Student: The target is a predicted kinase from Alphaproteobacteria.

Target sequence: MSLEKPTLHLVCGKIAAGKSSLTSALGKQPHTVVVVEDYWLAHLFPGEQNSLADYVRNATRLRDAMSGHLIDLLRSGLSVVLDFPANTPVIRAWMRSLFEEVRCGHQLHYLDVPDEVCKSRLSRRNSDGTHEFTVSDDDFALFTKHFVPPAPEEGFDVVLHRAYPPITLSQLRQARAGRG

Starting minibinder: SVKDLTKVDVFQLAMSFMMKFGSKKNMKVNYDDEEFFDEDGSLIEEKLEGLSAEELLELFSRNFKVKPKQ

Predicted starting complex, target first:
């Protein structure tokens, strides 16, 4: 028997900040389901994300189709973790509309990871060879510059995460005594 | 609702797209788009400032594609 209101969890952060690790960990909580954008796009629109415009169109269709289902899950007493990018004002506004409709709790998890850590993780991922995608230093800086952390006027209940590796939170905090 | 996108949205969605699907920057930039890229193939930030969010979305859609065929 749950004694708490269901909670909608959102996760935002720069590229390679660890969003998927956090959504997985949150999903281990009781009465909690994770909804993964990539899973649904791959099943509904296989081979159909060939350009940014394709992705934007299909992701928008997915959000529109799923809104009622997500509301039903929350109203049934389940907490929901959205493994969707919550880095944009449009996506955060959509997520707000869900928990306001249900009048349930929410948490916006902000992964505040230094740019150099994110860049290092991205370089390691590219070196593992599953994607032949490389981001130049200039392009990385440009895209990272346009990350907008959640602002207080957006009114989210923000949970700040500054743990750089998930397992070594205390280790990172000790190292941060000389830098951030 | 494409009309609701900001340029911030477009930058963030582009990065999400490239990471999710292995999008590669075209080494041969579209001829009409050459002014937006430097000699190394990186975007020129100053040239992007005059674009609308829709124009930026179109620029990225033309120049960052998934390359399925080898």
């Amino acid at each position: 028997m749950s004694l708490e209101k269901p909670t909608l969890h959102l996760v935002c952060g720069k590229i390679a900040a660890g969003k998927s690790s956090l959504t997985s960990a949150l999903g281990k909580q009781p009465h909690t389901v994770v909804v993964v954008e990539d899973y649904w796009l791959a099943h509904l629109f296989p081979g159909e994300q060939n350009s940014l415009a394709d992705y934007v169109r299909n992701a928008t269709r997915l959000r529109d189709a799923m809104s009622g289902h997500l509301i039903d899950l929350l109203r049934s007493g389940l907490s929901v973790v959205l493994d969707f990018p919550a880095n944009t004002p449009v996506i955060r506004a959509w997520m707000r509309s869900l928990f306001e409709e249900v009048r349930c709790g929410h948490q916006l998890h902000y992964l505040d990871v230094p740019d150099e850590v994110c860049k290092s993780r991205l370089s390691r991922r590219n070196s593992d060879g599953t994607h032949e995608f490389t981001v130049s230093d200039d392009d990385f800086a440009l895209f990272t510059k346009h990350f907008v952390p959640p602002a207080p006027e957006e009114g989210f209940d923000v949970v700040l995460h500054r743990a750089y590796p998930p397992i070594t939170l205390s280790q990172l905090r000790q190292a941060r005594a000389g830098r951030g | 609702s494409v009309k609701d996108l900001t340029k911030v949205d477009v930058f963030q969605l582009a990065m999400s797209f490239m990471m999710k699907f292995g999008s590669k920057k075209n080494m041969k930039v579209n001829y009409d788009d050459e002014e937006f890229f430097d000699e190394d193939g990186s975007l020129i930030e100053e040239k992007l400032e005059g674009l609308s969010a829709e124009e930026l979305l179109e620029l990225f859609s033309r120049n960052f594609k998934v390359k399925p065929k080898q």

Tutor: Every structure and binding effect here is computed, not measured.

Student: The first round puts leucine in place of the binder's Phe60, which rests on the target's Leu52 and Phe143 from helix 3. Is that a predicted gain, a loss, or neutral?

Tutor: Neutral, so the starting design remains the current lead. Leucine loses Phe143 but keeps Leu52, which apparently suffices.

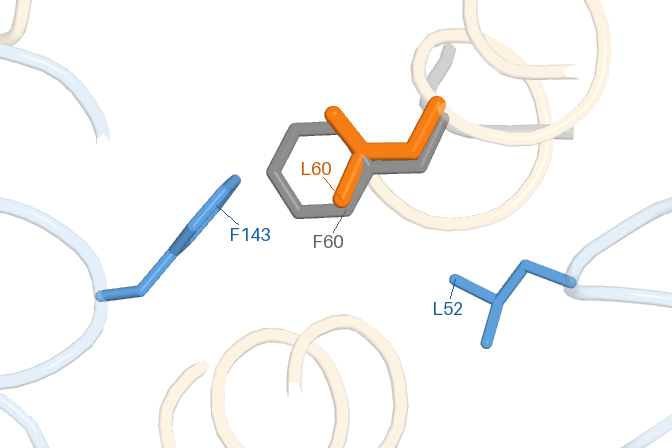
Leucine in place of Phe60 near Leu52 and Phe143, with the old side chain gray, the new one orange and target residues blue. Dashes in these pictures mark polar contacts in a single prediction; the text counts only contacts that most of the models share.

Student: Ala14, in helix 1, touches the target's Leu52. Is the modelled complex favoured or disfavoured by phenylalanine in its place?

Tutor: Favoured, and this becomes the current lead. The ring reaches the target's Phe143 as well as Leu52, probably filling hydrophobic space that alanine leaves empty.

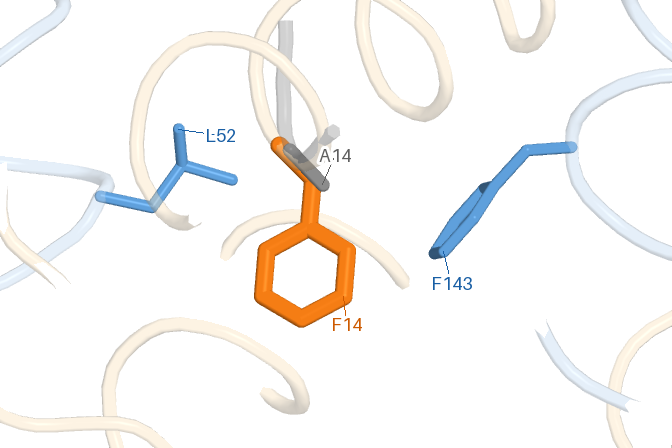
Phenylalanine in place of Ala14, with the target's Leu52 and Phe143.

Student: Glu45, in helix 2, lies against the target's Leu142 and forms a salt bridge with its Lys145. Does aspartate in its place weaken predicted binding?

Tutor: No, it is about unchanged, and the current lead stays. The shorter acid keeps both partners, so charge may matter more than length.

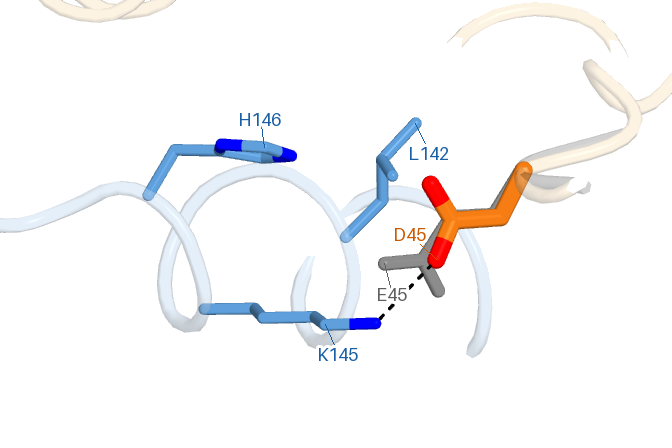
Aspartate in place of Glu45, with the target's Leu142, Lys145 and His146.

Student: Gly22, in helix 1, just grazes the target's Glu132 and Phe133. How would you label alanine in its place?

Tutor: A large predicted loss, so we keep glycine. Alanine finds no stable contact, and farther along the helix Phe11 loses the target's Phe143. Perhaps even a methyl group crowds this spot, or the backbone needs glycine's flexibility.

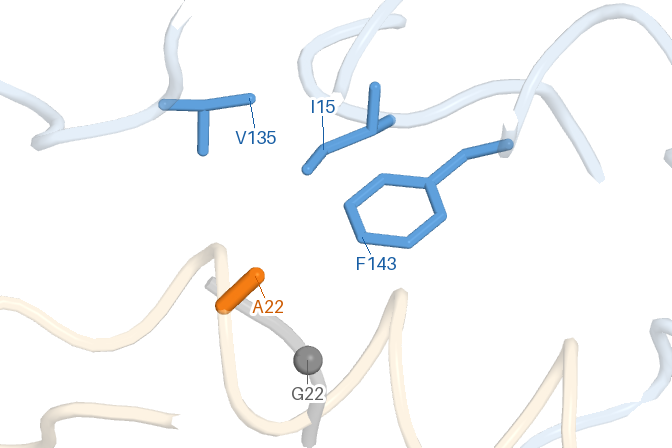
Alanine in place of Gly22, with the old binder overlaid on the new pose and the target's Ile15, Val135 and Phe143.

Student: Phe11, also in helix 1, sits against the target's Leu142, Phe143 and His146. Does isoleucine in its place favour the modelled complex?

Tutor: It makes little difference, and the current lead stands. Isoleucine gives up Leu142 but holds the other two, suggesting that an aromatic ring is optional.

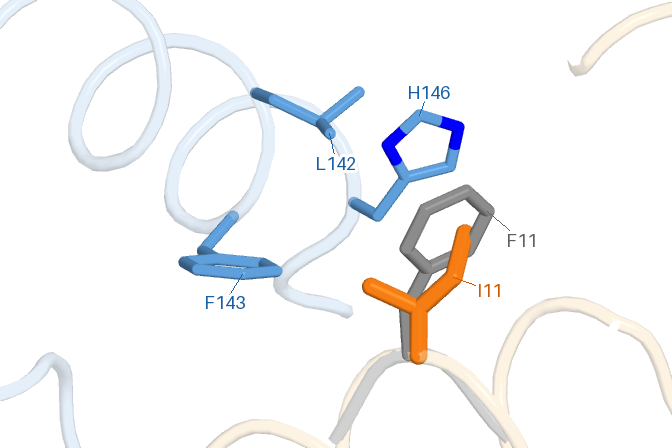
Isoleucine in place of Phe11, with the target's Leu142, Phe143 and His146.

Student: Asp32, in a binder loop, has no lasting contact with the target. Is phenylalanine in its place expected to make a weaker binder?

Tutor: No, a stronger one, and it joins Phe14 in the current lead. The new ring has no lasting contact either. Elsewhere, the binder's Leu13 gains the target's Val56, while its Met18 loses Phe133 and its Met19 loses Arg125. The contacts offer no clear explanation.

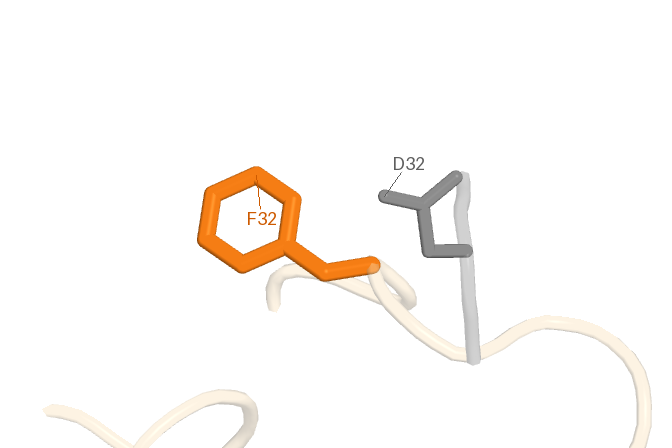
Phenylalanine in place of Asp32, with the old binder overlaid on the new pose and no target residue close enough to draw.

Student: Met18, in helix 1, now leans on the target's Val135. Is leucine in its place a predicted gain, a loss, or neutral?

Tutor: Neutral, so methionine stays. Leucine only brushes the target's Phe133 and Val135, which suggests that close packing here adds little.

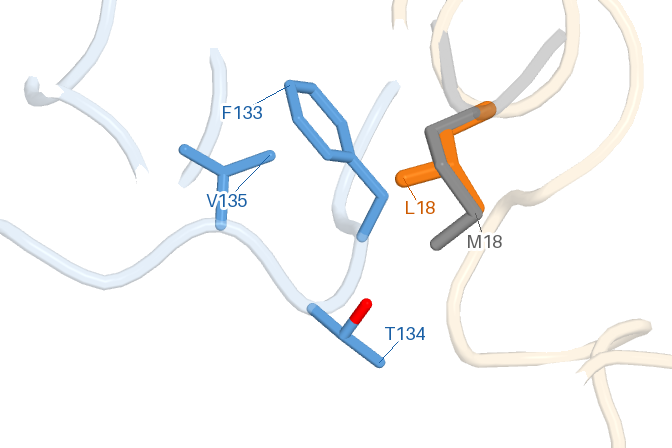
Leucine in place of Met18, with the target's Phe133, Thr134 and Val135.

Student: Lys20, in helix 1, lies along the target's Tyr55 and makes a salt bridge with its Asp38. Is complex formation favoured or disfavoured by glutamate in its place?

Tutor: Strongly disfavoured in the prediction, so lysine stays. The binder shifts, and glutamate instead pairs with the target's Lys19, touches its Pro85 and hydrogen-bonds to its Asn87. Repulsion from Asp38 probably helps drive the move, and the new partners do not compensate.

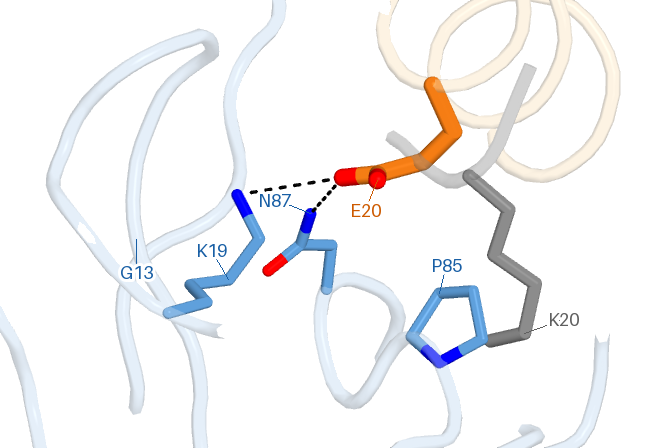
Glutamate in place of Lys20, with the old binder overlaid on the new pose and the target's Lys19, Pro85 and Asn87.

Student: Ser16, one helical turn earlier, touches the target's Tyr55. Does aspartate in its place weaken predicted binding?

Tutor: Yes, and the change is dropped. Aspartate keeps Tyr55 and adds the target's Pro85, but neither balances its charge, which may be costly to bury. The binder's Leu5 and Val8 also lose their hold on the target's Val90 and Pro89, respectively.

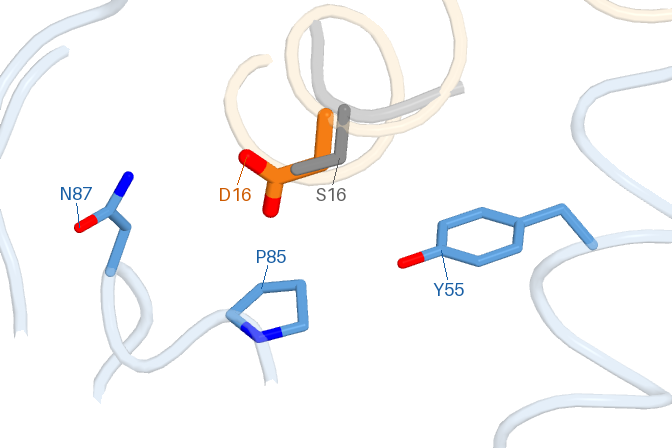
Aspartate in place of Ser16, with the target's Tyr55, Pro85 and Asn87.

Student: Val29, in strand 1, rests on the target's Thr134. What label does isoleucine in its place get?

Tutor: Neutral for predicted binding, leaving the current lead as it is. Isoleucine makes the same contact, as seems natural for another branched hydrophobic residue suited to a strand.

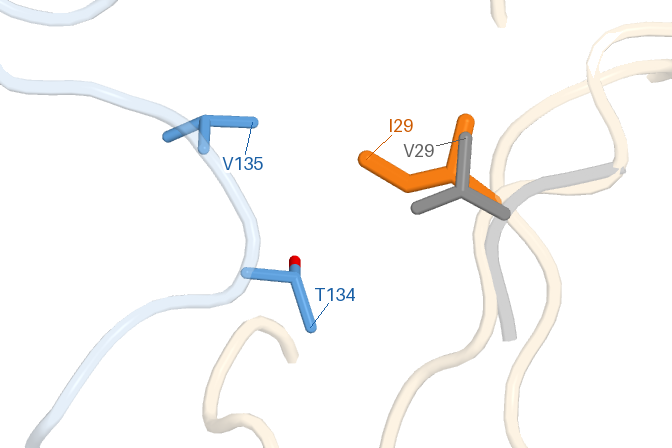
Isoleucine in place of Val29, with the target's Thr134 and Val135.

Student: Leu5, in the loop before helix 1, touches the target's Val90. Does phenylalanine in its place favour or disfavour the modelled complex?

Tutor: It disfavours it, so leucine stays. The ring keeps Val90 and reaches the target's Val56, but the binder's Leu13 loses Val56. The added bulk may simply displace a neighbour.

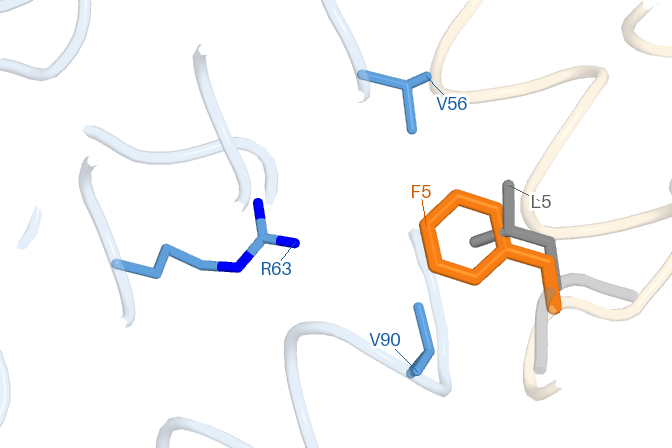
Phenylalanine in place of Leu5, with the target's Val56, Arg63 and Val90.

Student: Leu43, in a loop, nestles against the target's Phe143, and its backbone hydrogen-bonds to the target's Asp139. Is lysine in its place expected to make a weaker binder?

Tutor: Yes, much weaker, and it is not kept. Both contacts vanish, and the binder's Glu45 loses the target's Leu142. A charged side chain probably suits this hydrophobic patch poorly and pulls the loop away.

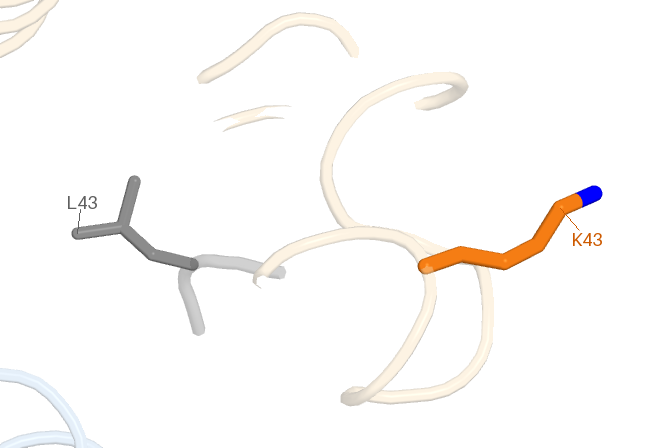
Lysine in place of Leu43, with the old binder overlaid on the new pose and no target residue within drawing range.

Student: Back to Val29, which sits on the target's Thr134. Is arginine in its place a gain, a loss, or neutral?

Tutor: A predicted loss, so valine stays. Arginine makes no steady contact with the target. Since isoleucine is tolerated, the position seems to prefer a compact hydrophobic side chain.

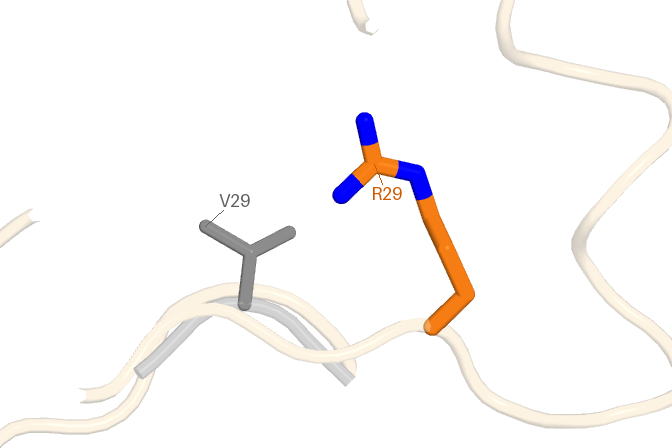
Arginine in place of Val29, with the old binder overlaid on the new pose and no target residue near enough to show.

Student: Phe21, in helix 1, lies against the target's Gln49. Is the modelled complex favoured by arginine in its place?

Tutor: Disfavoured, and the current lead holds. Arginine keeps Gln49 and forms a salt bridge with the target's Asp38, but the binder's Lys20 loses its own bridge to that residue. The two positive groups may be competing for one partner.

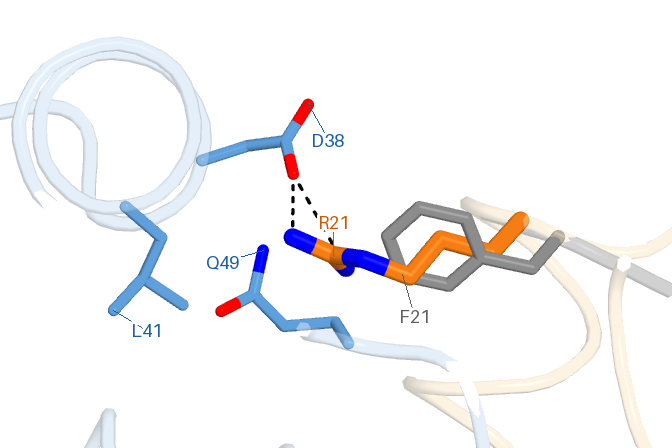
Arginine in place of Phe21, with the target's Asp38, Leu41 and Gln49.

Student: Lys65, in strand 2, only skims the target's Asn50 and Ser51. Does leucine in its place weaken predicted binding?

Tutor: Yes, greatly, so lysine stays. Leucine has no stable contact with the target, but losing so light a touch hardly explains so large an effect.

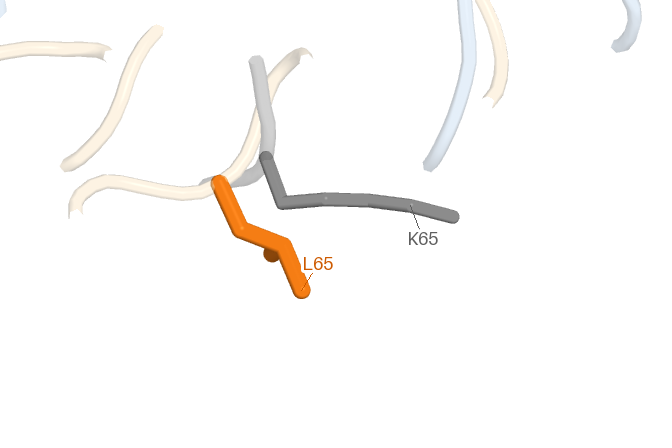
Leucine in place of Lys65, with the old binder overlaid on the new pose and no target residue close enough to draw.

Student: Which design comes out best overall?

Tutor: The one with phenylalanine in place of both Ala14 and Asp32. It is predicted to bind better than the start, with a confidently modelled interface.

Final sequence: SVKDLTKVDVFQLFMSFMMKFGSKKNMKVNYFDEEFFDEDGSLIEEKLEGLSAEELLELFSRNFKVKPKQ

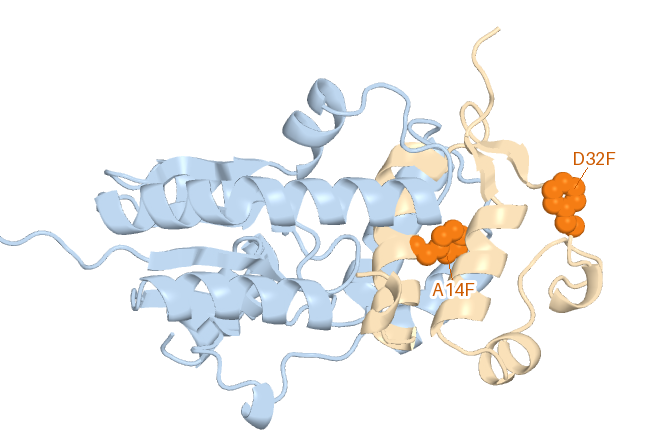
The final complex, with the target pale blue, the binder pale orange and the changed side chains as orange spheres.

Student: So what does this target want from a binder?

Tutor: The predictions favour an interface carried by helix 1, with a large hydrophobic residue at binder position 14 spanning the target's Leu52 and Phe143. The binder's Gln12 hydrogen-bonds to the target's Asn87, and its Met15 and Met19 cover the target's Ile15 and Phe140, though these positions go untested.

On the binder, they also favour a positive charge at 20 facing the target's Asp38, glycine at 22, where the backbone hydrogen-bonds to the target's Thr134, leucine at 43 and a branched hydrophobic residue at 29. Phe32 and Lys65 are preferred for reasons that remain unclear. Positions 11, 18 and 60 tolerate another hydrophobic residue, and 45 takes either acid.

They argue against acids at binder positions 16 and 20, positive charges at 21, 29 and 43, and extra bulk at 5 and 22. A new contact may be worth little if it costs a neighbouring residue its own.